# Tuning a nanobody against an HTH HARE-type domain

The target is an HTH HARE-type domain-containing protein from Rhodothermales.

Target sequence: MTRYTSLTDRAVRAAAVLDAERTGTTTTLDVKRELRDRGYWATQGDVSRRLARIASGEGWPWWGMGRFRLYGVPARGQRGPAVASRAALVN

Starting nanobody, numbered sequentially: QVQLQESGGGLVQAGGSLRLSCVASGRTDILYYMVWFRQAPGKERKFVAAIYDGDTAYAESVKGRFTISRDNAKNTVHLQMNSLKPEDTAVYYCHSKNKYTRDHYWGKGTQVTVSS

Here is the predicted structure of the unmutated complex.
Amino acid sequence: MTRYTSLTDRAVRAAAVLDAERTGTTTTLDVKRELRDRGYWATQGDVSRRLARIASGEGWPWWGMGRFRLYGVPARGQRGPAVASRAALVN
Amino acid sequence: QVQLQESGGGLVQAGGSLRLSCVASGRTDILYYMVWFRQAPGKERKFVAAIYDGDTAYAESVKGRFTISRDNAKNTVHLQMNSLKPEDTAVYYCHSKNKYTRDHYWGKGTQVTVSS
Repeated sequence: MTRYTSLTDRAVRAAAVLDAERTGTTTTLDVKRELRDRGYWATQGDVSRRLARIASGEGWPWWGMGRFRLYGVPARGQRGPAVASRAALVN
Repeated sequence: QVQLQESGGGLVQAGGSLRLSCVASGRTDILYYMVWFRQAPGKERKFVAAIYDGDTAYAESVKGRFTISRDNAKNTVHLQMNSLKPEDTAVYYCHSKNKYTRDHYWGKGTQVTVSS
């Protein structure tokens, strides 16, 4: 049984921050996956529009064209230019 | 399950070129986009370039000089690096994700050194 929750910008932002913890970056596809795993009704288009709005309003840099965008997500508790170079070391 | 291996690094003079390769092996059908990151000594790892389904993205510092491309027949992604500068000196890593889980895959890195 699948119960879906209506998507919000707050949920999109939280998913982006969570996904970006290891690399400092996330994508629309990664955020959509995270949201669907949490039970939200998340379409590619809706997630894309919300991420673009969040990034514009909070100064997250992004790179790419068309359907692929990679967003830099600032460290937790900060607003401003993202630290897109944050990375996880693989052990 | 999945292994990524970089190659093509080395020592080159400023203004020169190098071509990096990232070969994916194992269950490559579960892989997503491919990303190059780089890490200079004492600095955080930074985004360089990415490719997904024909679409590409570049960090501003490399745009116009670096080109990412994909050879689907060989499960290989290339990073052509032209007009190299000493500031490009770093270990270059390729990275991908499992499109069905949250698993991350990284190569071991390849050293690029650009001398004046």

Every structure and binding effect described here is computed, not measured.

## 1. Y32→R + A50→F + Y100→G

In the starting design, our baseline, Y32 in CDR1 rests on target L29, and Y100 in CDR3 makes a backbone hydrogen bond with target R33. A50 in CDR2 has no stable partner. Does this variant sacrifice binding strength?

Prediction: Yes, strength is sacrificed. No reliable pose emerges, so the contacts cannot say which substitution is responsible.

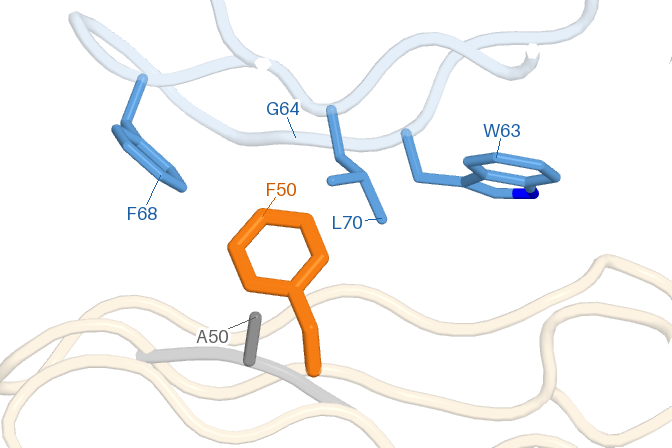
A50→F with target W63, G64, F68 and L70; close-ups show old side chains in gray, new ones in orange and target residues in blue. Each close-up shows one of several predicted models, with close polar atoms joined by dashes; some don't hold up in repeat predictions, and the text doesn't count them.

## 2. A57→K + K97→Y + Y100→I

A57 in CDR2 lies against target W63, K97 in CDR3 forms salt bridges with target D19 and D30, and Y100 bonds to target R33. Should I prioritize this variant when choosing which binders to make?

Prediction: No, deprioritize it; binding falls sharply. The pose is uncertain, but removing the positive charge that serves two aspartates is a plausible cost.

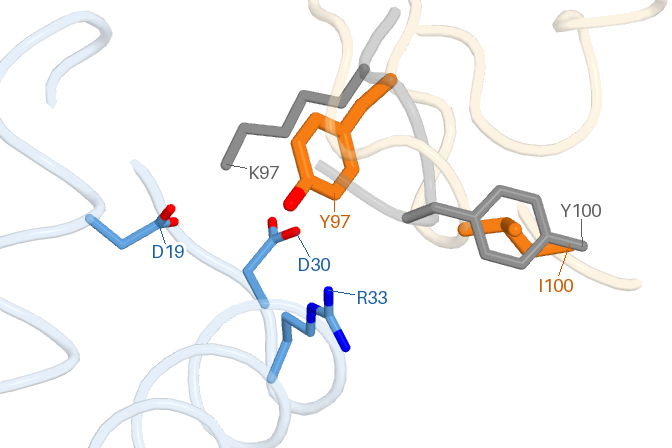
K97→Y and Y100→I laid onto the baseline pose, with target D19, D30 and R33.

## 3. A57→Y + Y58→K + Y100→F

A57 and its CDR2 neighbor Y58 both meet target W63, the latter only faintly. Y100 has its backbone bond to target R33. Can this variant out-bind the baseline?

Prediction: No, it falls far short. The model cannot place it confidently. A tyrosine ring may crowd the space that alanine fills beside the target's tryptophan.

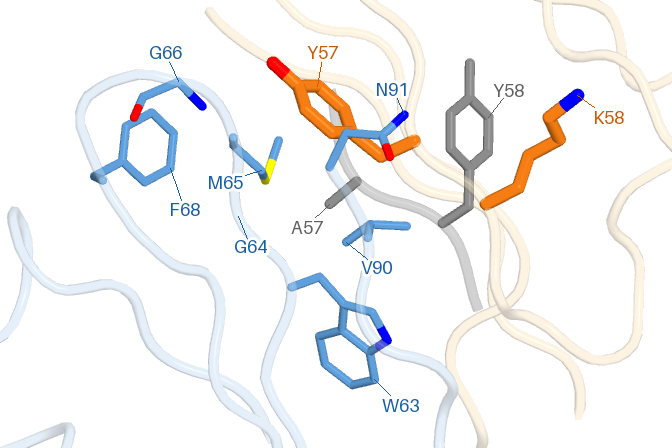
A57→Y and Y58→K with target W63, the G64–G66 stretch and F68.

## 4. A57→K + H95→F + Y100→E

H95 in CDR3 sits against target T23, while A57 and Y100 contact target W63 and R33, respectively. Does replacing all three cost binding strength?

Prediction: Yes, a great deal, and no dependable pose remains. Every variant so far changes Y100, but always in company, so its own importance is unresolved.

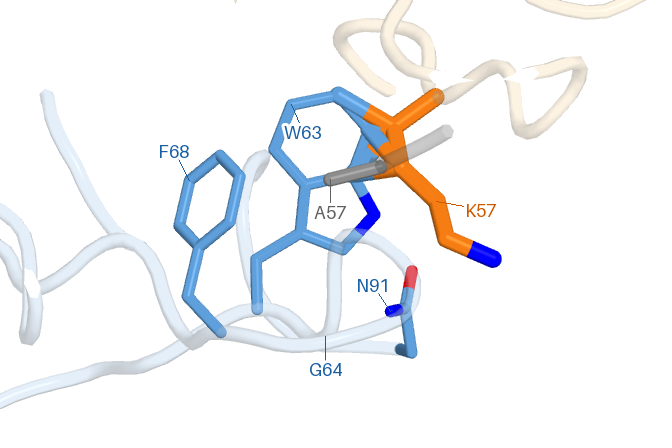
A57→K with target W63, G64, F68 and N91.

## 5. T56→S + A59→L + R102→Y

In CDR2, T56 brushes target G64 and M65, and A59 brushes target W63. R102 in CDR3 pairs with target E34 and D37. Should this variant move up my list?

Prediction: No particular reason; binding is about the same, and the baseline stays. S56 and L59 make no lasting contact, while Y102 lies against target R33. That packing may offset the lost salt bridges, or those bridges may contribute little.

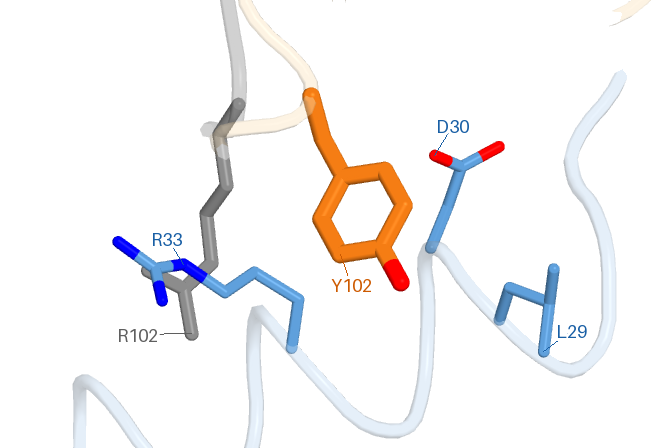
R102→Y with target L29, D30 and R33, the old binder laid onto the new pose.

## 6. Y32→S + Y52→V + T101→G

Y32 and the CDR2 residue Y52 both cover target L29, and Y52 also reaches target F68. T101 in CDR3 has no regular contact. Can this variant beat the baseline?

Prediction: No, it falls short. There is no trustworthy pose to inspect, though removing two rings at once might leave the target's leucine poorly covered.

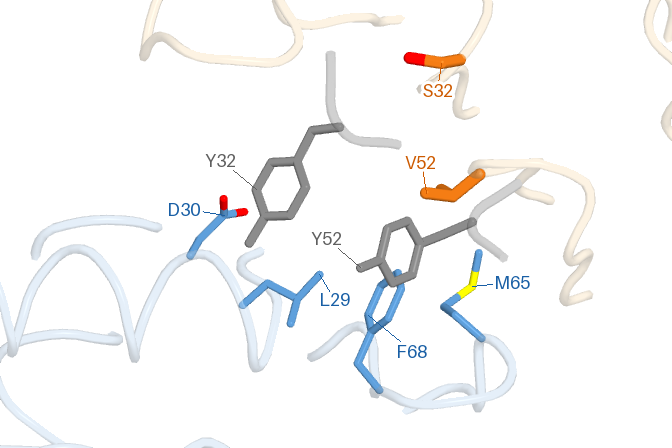
Y52→V and Y32→S with target L29, D30, M65 and F68.

## 7. Y32→V + Y33→L + A57→I

Y33 in CDR1 leans on target T27 and F68 and hydrogen-bonds to target D30. Y32 touches target L29, and A57 touches target W63. Do three aliphatic replacements sacrifice strength?

Prediction: Yes, binding weakens, and the pose is unresolved. Hydrophobicity alone apparently isn't enough; branched side chains may fit poorly where flat rings and a methyl group sat.

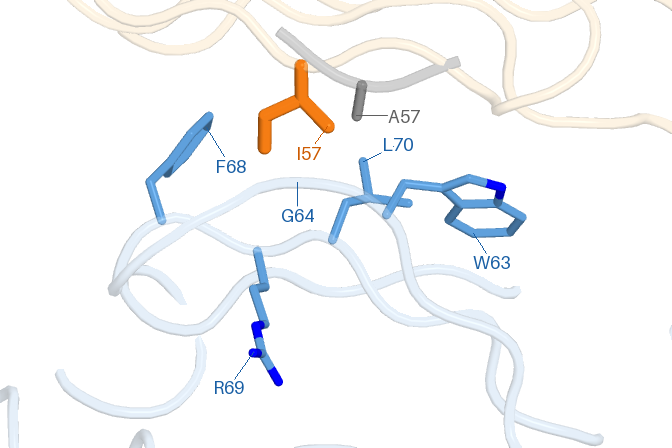
A57→I with target W63, G64, F68, R69 and L70.

## 8. Y52→M + A57→Q + A59→T

All three positions lie in CDR2. Y52 meets target L29 and F68, while A57 and, marginally, A59 meet target W63. Should I prioritize this variant?

Prediction: No; binding drops steeply, with no convincing pose. Larger residues at binder position 57 keep appearing in weaker variants, which hints at limited room.

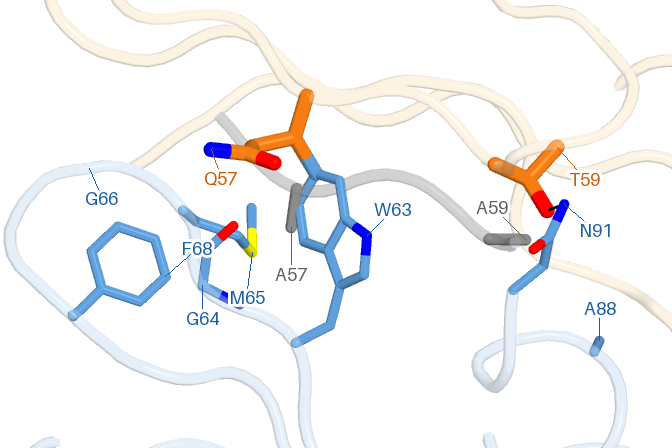
A57→Q and A59→T with target W63, the G64–G66 stretch and F68.

## 9. T101→G

T101 sits in CDR3 between two residues that contact the target, without a consistent contact of its own. Can this single substitution out-bind the baseline?

Prediction: Yes, it can, and T101→G joins the baseline. G101 makes a backbone hydrogen bond with target R33. Trading a β-branched residue for flexible glycine probably helps the loop settle against that helix. Variant 6 also contained this substitution, so its companions evidently masked the benefit.

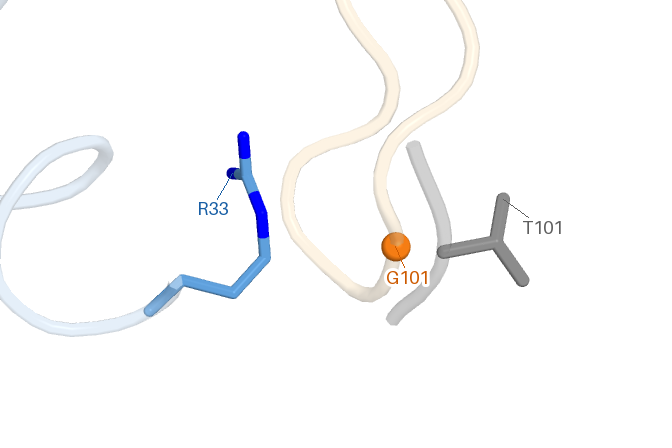
T101→G with target R33.

## 10. A50→D + A59→L + G101→W

In the new baseline, A50 grazes target M65 and L70, A59 has no steady partner, and G101 bonds to target R33. Does this variant give up binding strength?

Prediction: Yes, heavily. With no reliable pose, I can only suspect the charge introduced beside two hydrophobic target residues, or tryptophan's bulk in the loop.

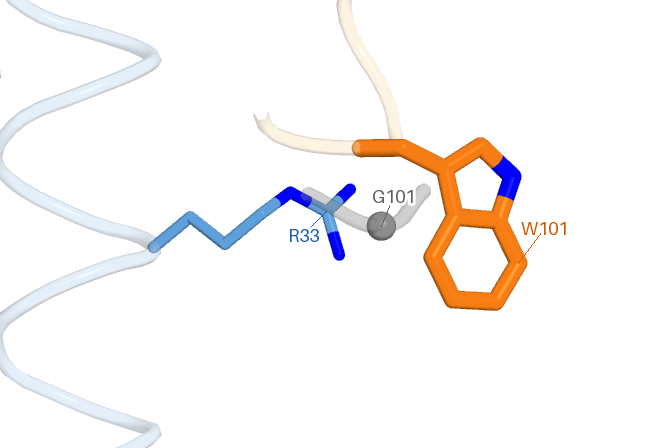
G101→W with target R33.

## 11. Y32→T + Y33→F + I51→V

Y32 now covers target L29 and F68. Y33 touches target T27 and hydrogen-bonds to target D30, while I51 in CDR2 just reaches target M65. Does this variant deserve priority?

Prediction: No, deprioritize it; binding falls. T32 has no persistent contact. F33 keeps target T27 but lacks the hydroxyl to bond with D30, and V51 still skims target M65. Binder R102 also ends up near target R33, so repulsion may compound the lost contacts.

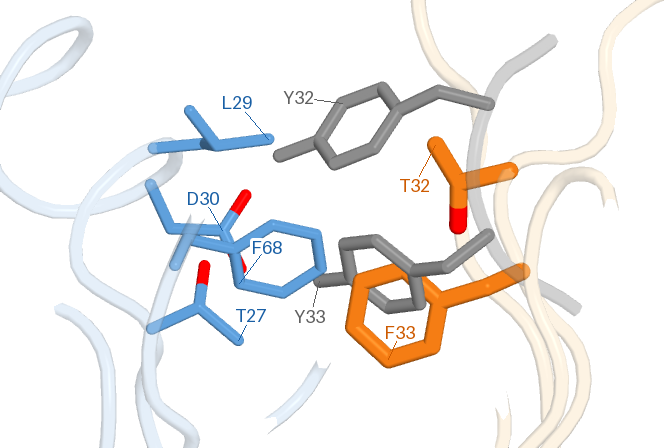
Y33→F and Y32→T with target T27, L29, D30 and F68.

## 12. Y32→K + I51→L + Y58→W

Y32 rests on target L29 and F68, I51 skims target M65, and Y58 makes a backbone hydrogen bond with target W63. Can this variant outdo the baseline?

Prediction: No, it falls well short and cannot be placed with confidence. Lysine is probably a poor stand-in for a ring on that hydrophobic patch, though the other substitutions may contribute.

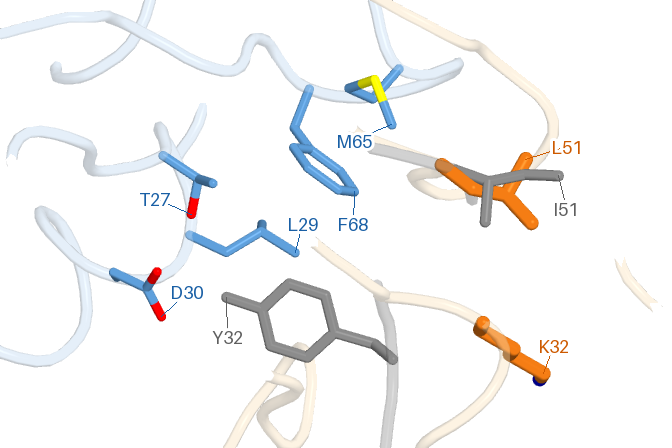
Y32→K and I51→L laid onto the baseline pose, with target T27, L29, D30, M65 and F68.

## 13. I51→Q + H95→L + N98→Q

H95 presses against target T23. I51 lightly touches target M65, as N98 in CDR3 does target R33. Is binding strength sacrificed here?

Prediction: Yes, it is. Q51 and L95 keep their predecessors' partners, and only the faint contact at binder position 98 disappears. The contacts don't really explain the decline.

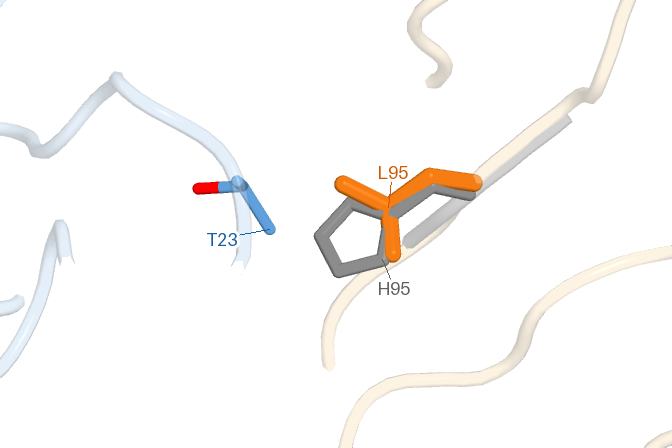
H95→L with target T23.

## 14. D55→G + G101→K + H104→N

D55 in CDR2 lies against target M65 and hydrogen-bonds to the backbone of target G66. In CDR3, G101 bonds to target R33 and H104 rests on target R22. Should I put this variant first?

Prediction: No, move it down; binding falls. G55 lets go of the target loop, and N104 only grazes target R22 and T23, so lost contact at both sites is a likely cause. K101 keeps the backbone bond to target R33, which therefore doesn't require glycine.

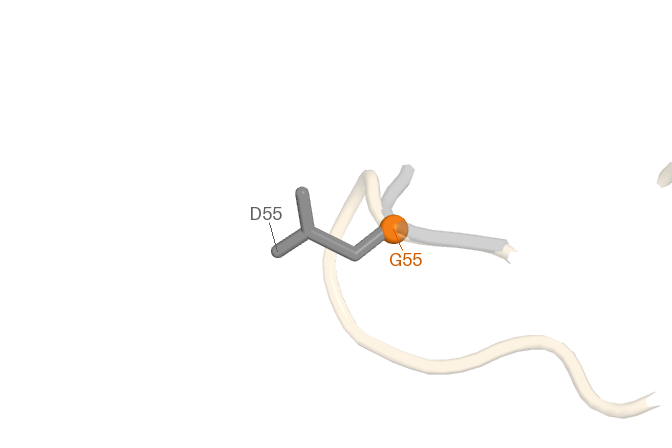
D55→G, with the old binder laid onto the new pose and no target residue close enough to draw.

## 15. Y33→F + Y52→S + K97→R

Y33 contacts target T27 and D30, Y52 leans on target F68, and K97 bridges target D19 and D30. Can this variant out-bind the baseline?

Prediction: Yes, by a wide margin, and all three substitutions carry forward. F33 loses the hydrogen bond but nestles against target T27, F68 and L70, while S52 meets target M65 and F68. R97 keeps the salt bridge to target D30 and adds hydrogen bonds to target T23 and T25.

Arginine's broad guanidinium group can serve several partners, and the smaller serine may let the surfaces close up. No substitution earns the credit alone; Y33→F also appeared in the weaker variant 11.

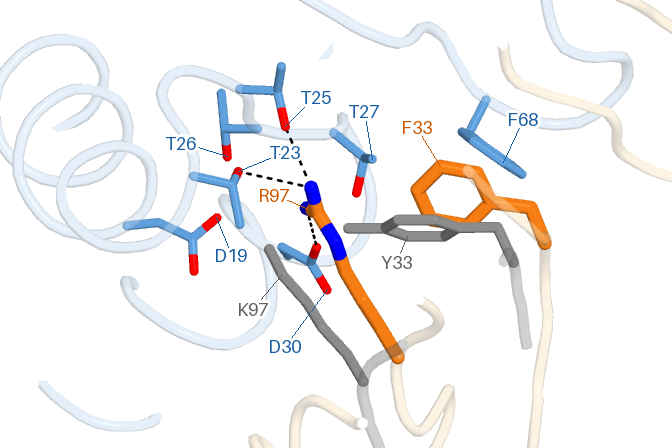
K97→R and Y33→F with target D19, T23, T25, T27, D30 and F68.

## 16. D55→Y + A57→G + N98→H

D55 holds target M65 and the G66 backbone, A57 sits against target W63, and N98 has no stable contact. Does this variant sacrifice binding strength?

Prediction: No, strength improves, and all three substitutions enter the baseline. Y55 lies across target M65 and G66, G57 brushes target W63 and M65, and H98 grazes target R33. Binder A50, H95 and R97 gain packing against target M65, T23 and D30, respectively, although R97 loses its hydrogen bond to T23. The ring's broader surface and glycine's small size may together allow a snugger fit.

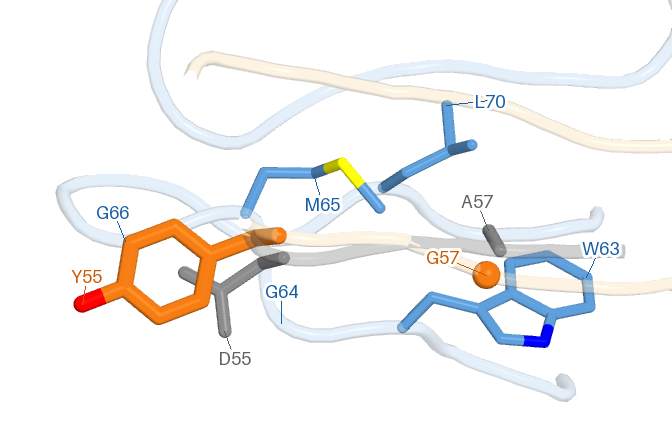
D55→Y and A57→G with target W63, G64, M65, G66 and L70.

## 17. F33→L + S52→R + H95→V

F33 sits among target T27, F68 and L70, S52 touches target M65 and F68, and H95 meets target T23. Should I prioritize making this variant?

Prediction: No, deprioritize it; binding falls sharply. L33 touches only target M65, and V95 loses its partner. R52 keeps serine's contacts and adds a hydrogen bond to the target M65 backbone, but A50's packing on that methionine and G101's bond to target R33 disappear. One new bond seemingly cannot repay such widespread losses.

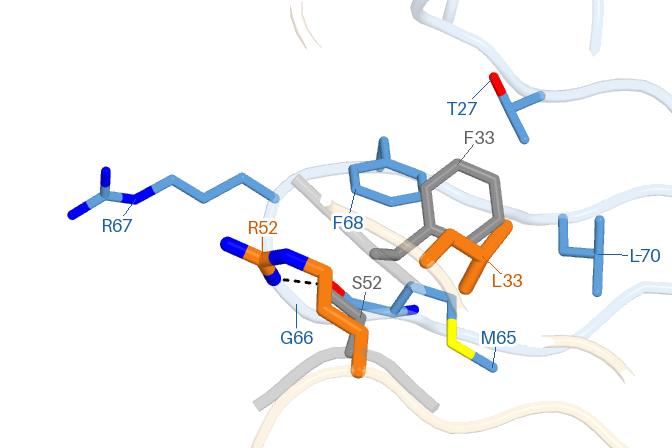
S52→R and F33→L with target T27, the M65–F68 stretch and L70.

## What this target wants

Variant 16 is the best design overall, with a confidently modelled interface and far stronger predicted binding than the start. It carries Y33→F + Y52→S + D55→Y + A57→G + K97→R + N98→H + T101→G.

Final sequence: QVQLQESGGGLVQAGGSLRLSCVASGRTDILYFMVWFRQAPGKERKFVAAISDGYTGYAESVKGRFTISRDNAKNTVHLQMNSLKPEDTAVYYCHSRHKYGRDHYWGKGTQVTVSS

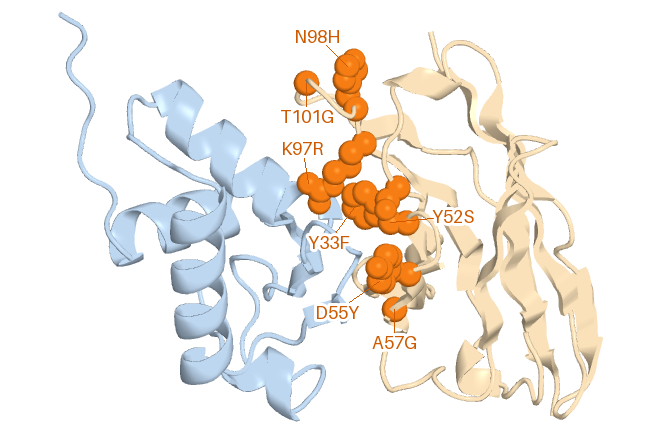
The final complex, with the target in pale blue, the binder in pale orange and side chains that differ from the start as orange spheres.

The predictions favor aromatic rings at binder positions 32 and 33, around target T27, F68 and L70, with Y32 also hydrogen-bonding to target T27 and D30. Along target W63–F68, they favor small residues at binder positions 50, 52 and 57, a tyrosine at 55, and Y58's backbone bond. Framework residues F37, F47 and W106 add packing across target T23, T25, W63 and L70.

In CDR3, they favor arginine at 97, which in the final model pairs with target D19 and D30 and hydrogen-bonds to T25. H95 and H104 cover target T23 and R22, while K99 and G101 make backbone bonds with target R33. R102 pairs with target E34 and D37, though it appears replaceable.

The modelled results argue against removing the CDR1 rings, enlarging binder position 57, replacing H95 or dropping the charge at 97. Those cautions come from combined substitutions; only T101→G shows its predicted benefit in isolation.